The target in this talk is the ricin B-related lectin from Cordyceps, possibly a single domain of it, and the binder is an antibody Fv.

Target sequence: MTFPDGEFLIRNRASGRCLDVAYMSTEAGGSVIAWEAKSDDEDASNQRWRFEDGQLINCHSGLALCFNQIEGESGATQEERNGSDGQIFEYSDGIIRLASHPEFVVGEWEGDVKIAHDDESDPARRWEC

Starting binder, heavy and light chains: VH: EVQLVQSGAEVKKPGASVKVSCKASGYTFTNYEIYWVRQAPGQGLEWIGEILAQNDYKNFNEKFKSRATLTVDTSTSTAYLELSSLRSEDTAVYYCARMLPGNYWGQGTLVTVSS VL: DIQMTQSPSSLSASVGDRVTITCKASQNIYGRLAWFQQKPGKAPKGLIRSSTPWESGVPSRFSGSGSGTDFTLTISSLQPEDFATYYCQQMYDERLTFGQGTKVEIK

The predicted pose of the binder on its target:
């Protein structure tokens, strides 16, 4: 299954937290974290994403989810869309992977959004979209 | 465990500059913003700015933007606030903090500006 | 900038009392509010983020509620270690702003 059409939340299976642009930032370089989902679509635009050209685009900022270093424990930011390997994702069976580096999957632990090697026993590396 | 350890107290004259350090440990320093917040004696908390080492992202309170410089040294996992053209009203405790998603504060650095 | 206004500025209470502190934002912040505790000579400590504890070590007697512009921190049964100053902070806008603080003193 691929990412949905339109706008969607990206919700962690372990925690129920959603990918979130911290502090409603519109600035390139700001961090992306996991945070509790808000119920009102108007107040949760920084938790809404679209999938375009392999990129996950934040509906509040218009910026792309990005991992600037493609190595384990690297954290998420939002950046200008540039098509780098750290901005191109695939979604299948609850797994969000870097398309060109499929050994790295996105996970979240205590609100920290990072890439890591997959672990089938760890629901923190699984997402509902 | 996450720790933020700041440099010691400073006494400065008006017009001087001060540089406060904040050494981080217990996490990947480049992944999270360091926020700088100050508290004048008997007063509340005032945000100065933030820096993210991963990409040298910075954001400032406009009040401080012309006088504040934020830098990092990733080799030592240390953030720095430099505040120039000091005035007596800059007397405060200066804190570094990691605010989201977890919340961690340095112990504070008292800067006293007196003639 | 989003102005945060706390009330009361200070209060006196006894151990065991229920204490309520309010914070009002100058605009809707959609529940994105944090509460901090600060003891004299110490750094602030995160207490509540939105309506949940900042971390698992926060005592259950602390709870946050509210929506829109009006938010409340409640201490259900005040303990000796709770005498401190409490601050709210909005987490909605990247230009961080704090309430002016509420000092909780022993009666």
């Amino acid at each position: 299954m691929t990412f949905p059409d339109g706008e969607f939340l990206i919700r962690n299976r372990a925690s129920g937290r959603c990918l979130d642009v911290a502090y409603m930032s519109t600035e390139a370089g700001g961090s992306v974290i996991a945070w509790e989902a808000k119920s009102d679509d108007e107040d949760a635009s920084n938790q809404r994403w679209r999938f375009e050209d392999g990129q996950l685009i934040n509906c509040h900022s218009g910026l792309a989810l990005c991992f600037n270093q493609i190595e384990g424990e690297s954290g998420a930011t939002q950046e200008e869309r540039n098509g780098s390997d750290g901005q191109i994702f695939e979604y299948s069976d609850g797994i969000i992977r870097l398309a060109s580096h499929p050994e790295f999957v996105v996970g979240e632990w205590e609100g920290d959004v990072k890439i890591a090697h997959d672990d089938e026993s760890d629901p923190a590396r699984r997402w509902e979209c | 465990e996450v720790q933020l350890v700041q440099s010691g107290a400073e006494v400065k004259k008006p017009g001087a500059s001060v540089k406060v350090s904040c050494k981080a440990s217990g996490y990947t320093f480049t992944n999270y913003e360091i926020y700088w917040v100050r508290q004048a004696p008997g007063q509340g908390l005032e945000w100065i700015g933030e820096i993210l080492a991963q990409n040298d992202y910075k954001n400032f309170n406009e009040k401080f933007k012309s006088r504040a410089t934020l830098t990092v040294d990733t080799s030592t996992s240390t953030a720095y606030l430099e505040l120039s053209s000091l005035r007596s009203e800059d007397t405060a405790v200066y804190y570094c903090a990691r605010m989201l998603p977890g919340n961690y504060w340095g112990q504070g650095t008292l800067v006293t500006v007196s003639s | 900038d989003i102005q945060m206004t706390q009330s009361p500025s200070s209060l006196s209470a006894s151990v065991g009392d229920r204490v309520t502190i309010t914070c009002k934002a100058s605009q809707n912040i959609y529940g994105r509010l944090a509460w901090f505790q600060q003891k004299p000579g110490k750094a602030p400590k995160g207490l509540i983020r939105s309506s949940t504890p900042w971390e698992s070590g926060v005592p259950s007697r602390f709870s946050g509620s509210g929506s829109g512009t009006d938010f409340t921190l409640t201490i259900s049964s005040l303990q000796p270690e709770d005498f401190a100053t409490y601050y709210c902070q909005q987490m909605y806008d990247e230009r961080l702003t704090f309430g002016q603080g509420t000092k909780v003193e022993i009666k």

Residues are numbered sequentially along each chain. Every structure, and every statement about binding, came out of a prediction model; nothing here was measured at the bench.

We began in the heavy chain with a double variant, E33N in CDR-H1 plus L52N in CDR-H2. It ranked far worse than the starting design. In the parent, heavy-chain E33 hydrogen-bonded to the target's S31, both side chain and backbone, while heavy-chain L52 only grazed the target's G29 and T77. With both asparagines in place, the model no longer settled on a believable pose, so there were no new contacts to read. Asparagine is shorter than glutamate and uncharged, which may have cost the S31 bonds, but the two changes came together and can't be separated. The starting design remained the parent.

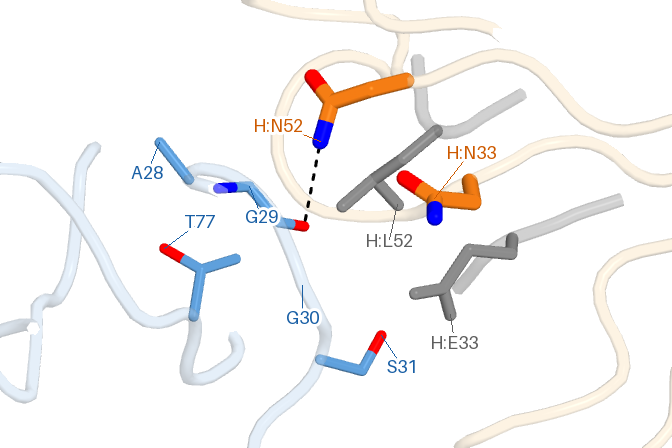
Heavy-chain E33N and L52N near the target's G29, S31 and T77, with the old side chains in gray, the new ones in orange and the target's residues in blue. Dashes in these pictures mark polar contacts in a single prediction; the text goes by what most predictions agree on, which may be fewer bonds.

The next variant was a single change in CDR-H2, heavy-chain N55K, and the calculation strongly disfavored it. The parent's N55 sat against the target's G29, hydrogen-bonded to that residue's backbone, and also reached the side chain of E79. You might expect a lysine to enjoy an acidic neighbor like E79. Instead the predicted pose fell apart. My inference is that a longer, charged side chain was a poor replacement for a compact one resting against a glycine. We kept the parent.

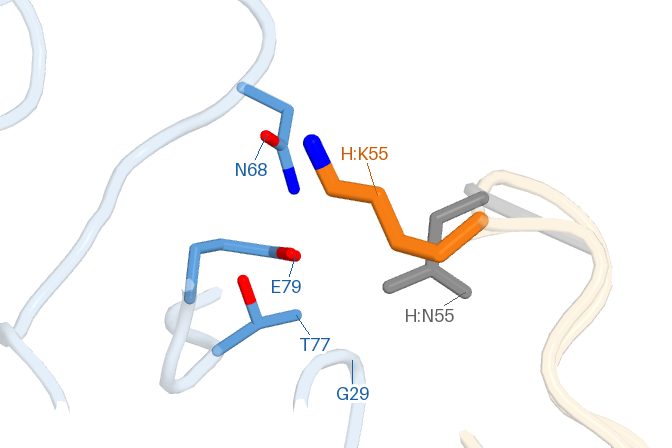
Heavy-chain N55K, laid onto the earlier design's pose, beside the target's G29, N68, T77 and E79.

Moving to the light chain, we tried G31S in CDR-L1. This variant ranked better than the parent. Glycine has no side chain, and G31 had no lasting contact with the target. The new serine was modelled with a hydrogen bond to the target's K38. The likely reason is simple: a small hydroxyl group gave a polar neighbor something to bond with. The serine was carried forward, so the parent now had light-chain S31.

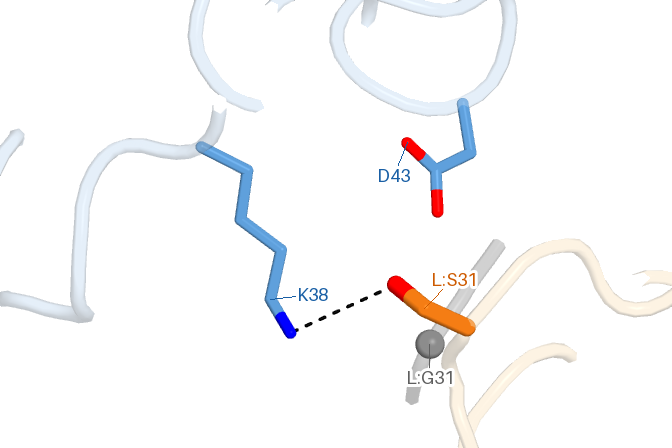
Light-chain G31S next to the target's K38 and D43.

One position earlier in the same loop came light-chain Y30A, and it ranked far worse. The parent's Y30 lay over the target's E42 and D43. Alanine still touched E42 but lost D43, and further away the salt bridge from light-chain R49 to the target's E36 disappeared as well. Alanine is much smaller than tyrosine and has no ring, so the loss of contact surface probably explains at least part of the drop. The tyrosine stayed.

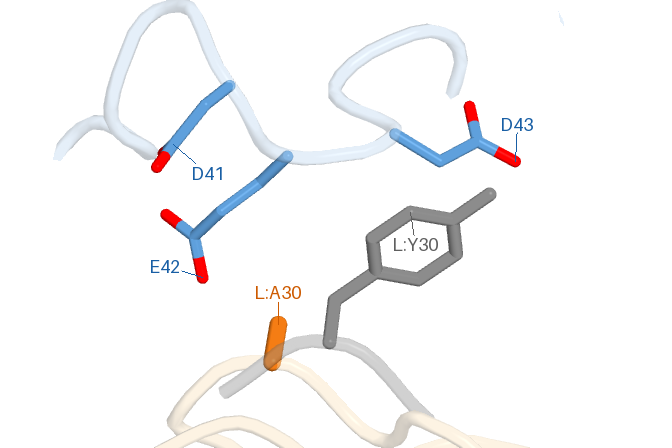
Light-chain Y30A with the target's D41, E42 and D43.

Back in CDR-H2, heavy-chain Y57T ranked worse, though this was not one of the steep falls. The parent's Y57 covered the target's E27, G29 and G30. Threonine kept only E27. Nearby, heavy-chain N55 also lost its contacts with G29, while light-chain R32 gained a salt bridge with the target's E42 that didn't rescue the ranking. I'd infer that the glycines offered a surface that a broad ring could cover and a small side chain could not. The parent was unchanged.

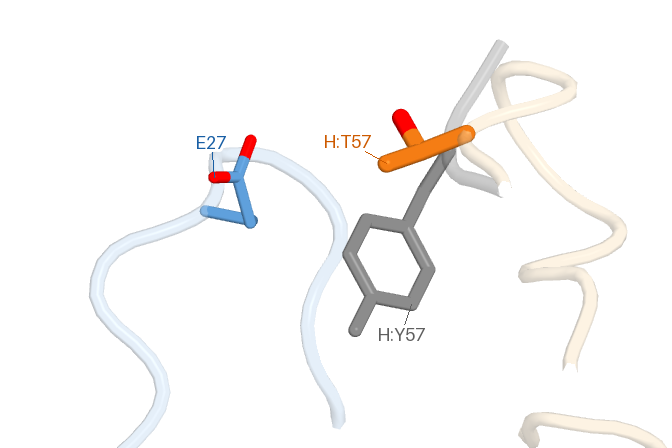
Heavy-chain Y57T near the target's E27, with the old binder laid onto the new pose.

Then came a variant spanning both chains: heavy-chain N31L in CDR-H1 plus light-chain R32K in CDR-L1. Its predicted ranking was far worse. In the parent, heavy-chain N31 hydrogen-bonded to the backbone of the target's E73 and G75, and light-chain R32 held D20 through a salt bridge and N46 through a hydrogen bond. The model gave no trustworthy pose for the variant. Leucine's side chain cannot hydrogen-bond, which is one plausible cause; lysine, on the other hand, keeps arginine's positive charge. Because the changes were made together, we can't say which one did the damage. Neither was kept.

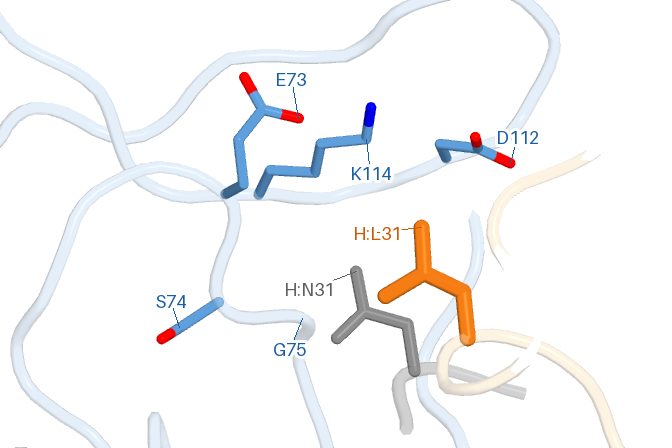
Heavy-chain N31L, one of the two changes in this variant, around the target's E73, S74, G75, D112 and K114.

Heavy-chain position 57 came up again, this time as Y57K. It was heavily disfavored by the calculation, falling further than threonine had. What makes this instructive is that the lysine did form a salt bridge with the target's E27. But contact with G29 and G30 was gone, and so were hydrogen bonds from heavy-chain E33 and N55 to the neighboring backbone. The inference that fits both variants is that an aromatic ring suited this patch, and that a new charge pair did not make up for losing it. Tyrosine remained in the parent.

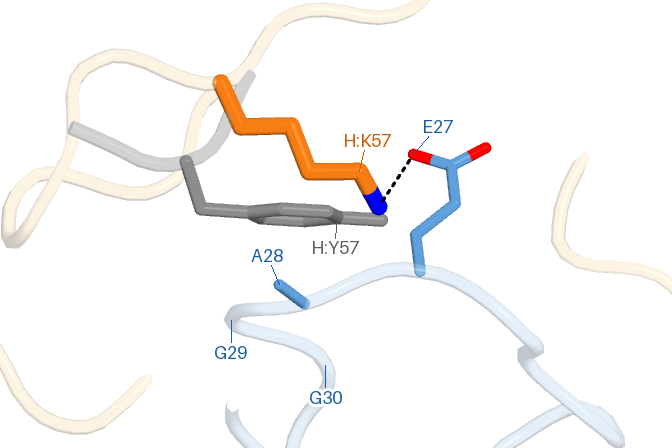
Heavy-chain Y57K against the target's E27, A28, G29 and G30.

Another pair followed, both in the heavy chain: N31D in CDR-H1 plus R98K in CDR-H3. This variant, too, ranked far worse. Heavy-chain N31 had its bonds to the backbone of E73 and G75, and heavy-chain R98 formed a salt bridge with the target's D112. Again the model could not place the variant convincingly. An aspartate close to the acidic E73 would be expected to meet repulsion, whereas R98K preserves the charge, but the pair leaves the blame undivided. The parent stood.

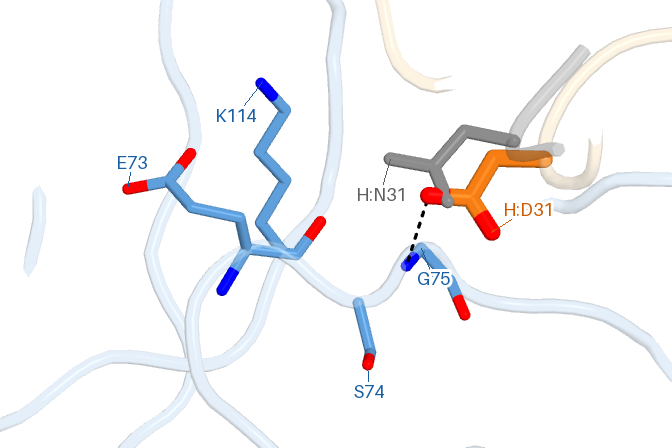
Heavy-chain N31D, one of the two changes in this variant, near the target's E73, S74, G75 and K114.

In CDR-H3 we looked at heavy-chain L100P, which ranked far worse than the parent. L100 nestled against three greasy target residues, Y23, I33 and W35. Proline still touched Y23 and I33 but lost W35, and the whole predicted pose shifted. Proline is also rigid, and it now sat directly before another proline, P101. A stiffer loop with less hydrophobic reach is a reasonable reading. The leucine was retained.

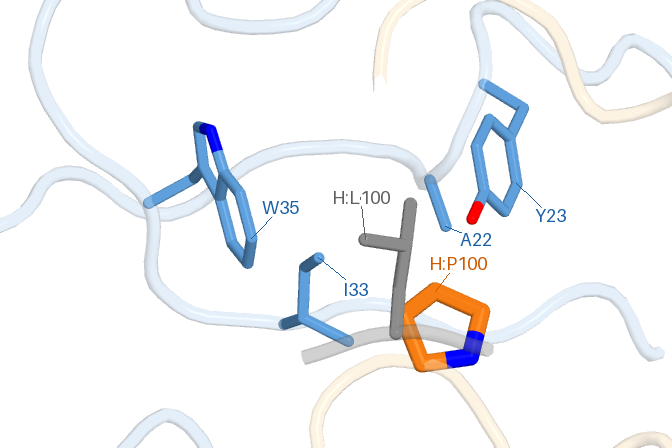
Heavy-chain L100P beside the target's A22, Y23, I33 and W35.

Light-chain position 32 now returned on its own, as R32Y in CDR-L1. The variant ranked better. The parent's arginine had a salt bridge with the target's D20 and a hydrogen bond to N46. Tyrosine gave up the charge but was modelled with hydrogen bonds to both residues, while its ring lay on D20, W35 and K38. The pose moved too, and heavy-chain N31 swapped its backbone bonds at E73 and G75 for one to the side chain of Q69. Most likely, tyrosine helped by combining an aromatic face for W35 with a polar hydroxyl. It joined S31 in the parent.

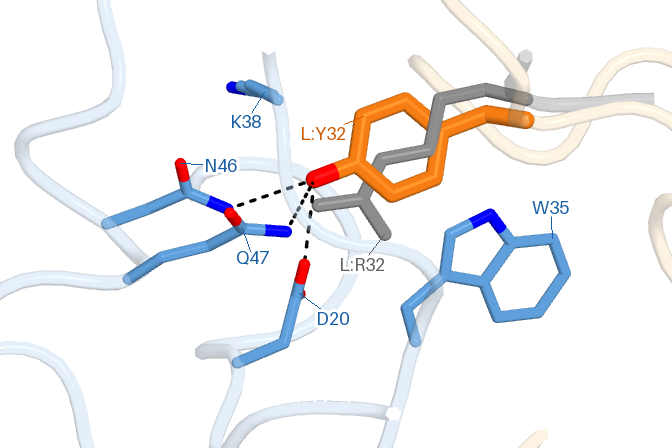
Light-chain R32Y with the target's D20, W35, K38, N46 and Q47, the old binder laid onto the new pose.

In CDR-L2, light-chain P53T ranked far worse. That is a puzzle if you look only at the local contacts. P53 had no lasting contact with the target, and threonine gained a hydrogen bond to the target's E36. Yet the pose shifted, and heavy-chain N31 went back to the backbone of E73 and G75, giving up Q69. The contacts don't really account for the size of the drop. The proline stayed where it was.

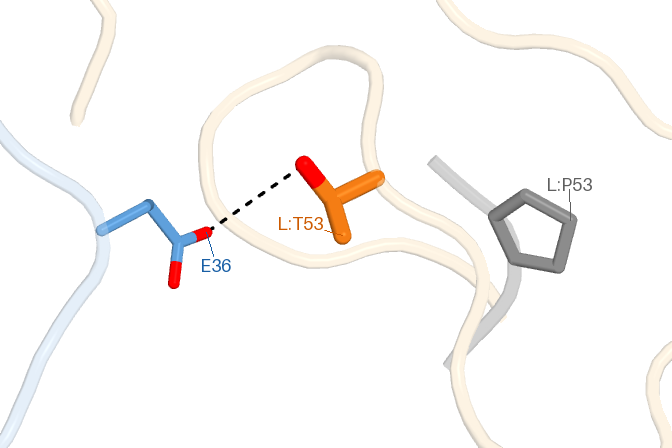
Light-chain P53T near the target's E36, with the old binder laid onto the new pose.

Light-chain position 30 got a second test with Y30K, and the calculation disfavored it strongly. In the current parent, Y30 lay against the target's K38 and E42. Lysine kept E42 and lost K38. Two positive charges have little reason to sit close together, but alanine had failed here as well, so the explanation that covers both is the loss of tyrosine's broad ring. The parent did not change.

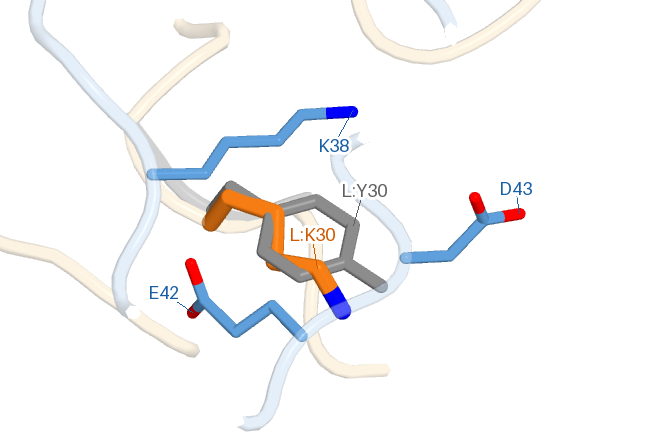
Light-chain Y30K with the target's K38, E42 and D43.

Heavy-chain P101H, in CDR-H3, ranked worse than the parent. Locally it looked attractive: proline had rested on the target's I33 and D112, and histidine kept both while adding hydrogen bonds to S31 and D112. Elsewhere, though, heavy-chain L100 lost W35, heavy-chain Y57 lost E27, and light-chain Y30 lost K38. Perhaps the new polar bonds cost more packing around them than they returned. Proline was kept.

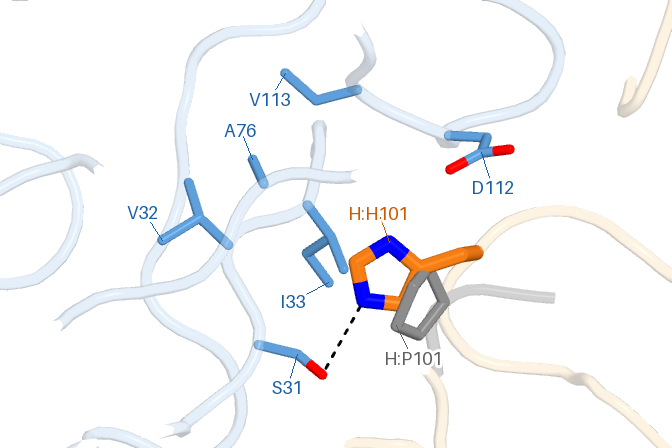
Heavy-chain P101H among the target's S31, V32, I33, A76, D112 and V113.

The next light-chain variant put the arginine back and altered CDR-L2 at the same time: Y32R plus E55G. It ranked far worse. Arginine recovered its salt bridge with D20 but lost W35 and N46, and it brought a positive charge close to the target's K38. E55 had only brushed E110, and glycine touched nothing. The pose shifted, with heavy-chain N31 again at the backbone of E73 and G75. Repulsion from K38 may have contributed, though E55G can't be ruled out as a cause. Both changes were dropped.

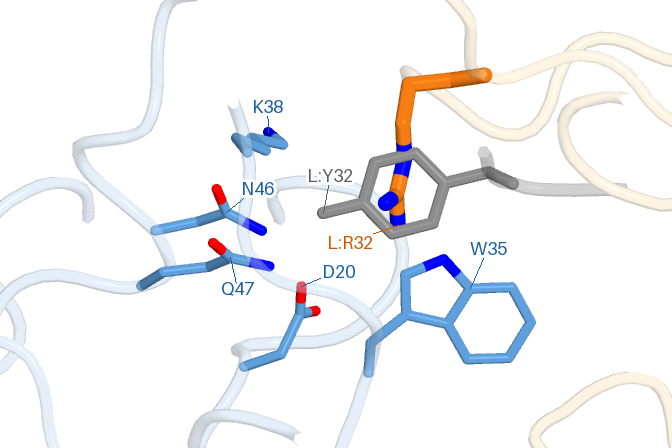
Light-chain Y32R, one of the two changes in this variant, around the target's D20, W35, K38, N46 and Q47.

Position 55 was changed again alongside a new site: heavy-chain T28I in CDR-H1 plus light-chain E55L in CDR-L2. Together they were favored by the calculation, and the variant ranked better. Threonine had touched only the target's Q69; isoleucine reached Q69, E71 and S74. L55 did no more than E55 had, just skimming E110. Heavy-chain R98 also regained its salt bridge with D112. The larger, greasier isoleucine is the more visible difference, but no variant tested it alone, so the credit stays shared. Both changes entered the parent.

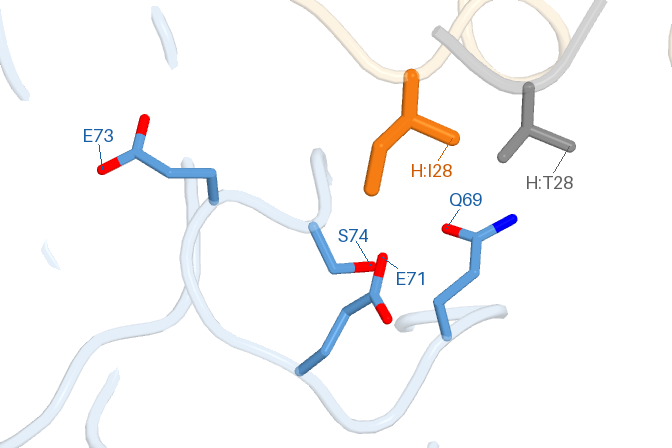
Heavy-chain T28I, one of the two changes in this variant, by the target's Q69, E71, E73 and S74.

Two familiar changes were then combined, heavy-chain P101H plus light-chain Y32R. The result ranked far worse. Histidine again bonded to S31 and D112, and arginine again had its salt bridge with D20, now beside W35 and still close to K38. Lost were heavy-chain L100's contact with W35 and light-chain Y92's with M24. As before, the added polar and charged contacts didn't appear to repay the lost packing. The parent was left alone.

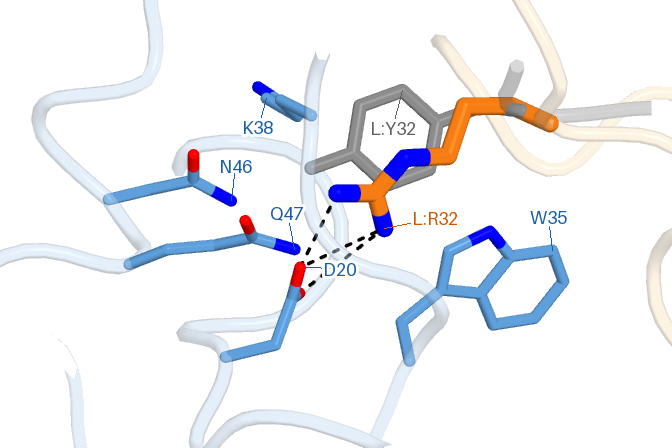
Light-chain Y32R, one of the two changes in this variant, near the target's D20, W35, K38, N46 and Q47.

In CDR-L2 we tried light-chain S51A, and its ranking was essentially level with the parent's. The serine's hydrogen bond to the target's E36 vanished, since alanine has no hydroxyl, and light-chain Y32 lost its bond to K38. By inference, the bond to E36 added little to predicted binding. With no gain to show, the variant was not adopted.

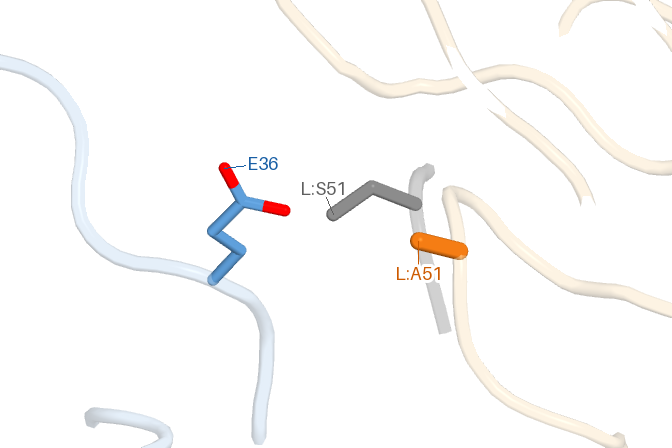
Light-chain S51A near the target's E36.

That leaves the parent with heavy-chain T28I and light-chain G31S, R32Y and E55L as the overall best, ranked far better than the starting design, with a confidently predicted interface.

Final binder, heavy and light chains: VH: EVQLVQSGAEVKKPGASVKVSCKASGYIFTNYEIYWVRQAPGQGLEWIGEILAQNDYKNFNEKFKSRATLTVDTSTSTAYLELSSLRSEDTAVYYCARMLPGNYWGQGTLVTVSS VL: DIQMTQSPSSLSASVGDRVTITCKASQNIYSYLAWFQQKPGKAPKGLIRSSTPWLSGVPSRFSGSGSGTDFTLTISSLQPEDFATYYCQQMYDERLTFGQGTKVEIK

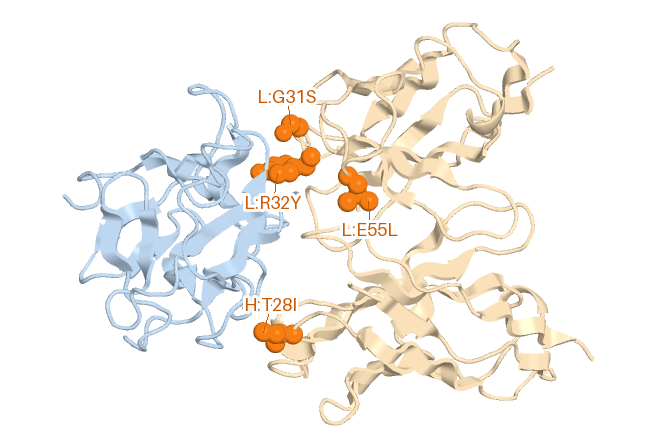
The whole final complex, with the target in pale blue, the binder in pale orange and the side chains that differ from the start as orange spheres.

So what does this target want from a binder? The predictions favor aromatic and greasy side chains around the target's Y23, I33 and W35. Heavy-chain L100 serves that patch, and proline was a poor substitute. Light-chain Y32 adds a ring against W35 while bonding to D20 and N46; arginine ranked far worse on both returns, though always with a second change. Light-chain Y30 should keep its ring, since alanine and lysine both failed there. Heavy-chain Y57 should keep its ring too, and lysine's salt bridge with E27 was no substitute.

Around the target's glycine loop and its acidic residues, the predictions favor compact polar groups. Heavy-chain N55 suits the A28 and G29 stretch, and lysine did not. Heavy-chain N31 and E33 look worth keeping, as does R98 opposite D112, but they were only changed in pairs, so that advice is tentative. Light-chain S31 is a small polar gain, while S51 seems free to vary. A greasy residue at heavy-chain 28 looks promising, with its credit still shared with light-chain L55.

As for what to avoid, the predictions warn against trading packing for a new charge or hydrogen bond, as with heavy-chain Y57K and P101H. They also advise leaving light-chain P53 alone, even though its contacts don't tell us why.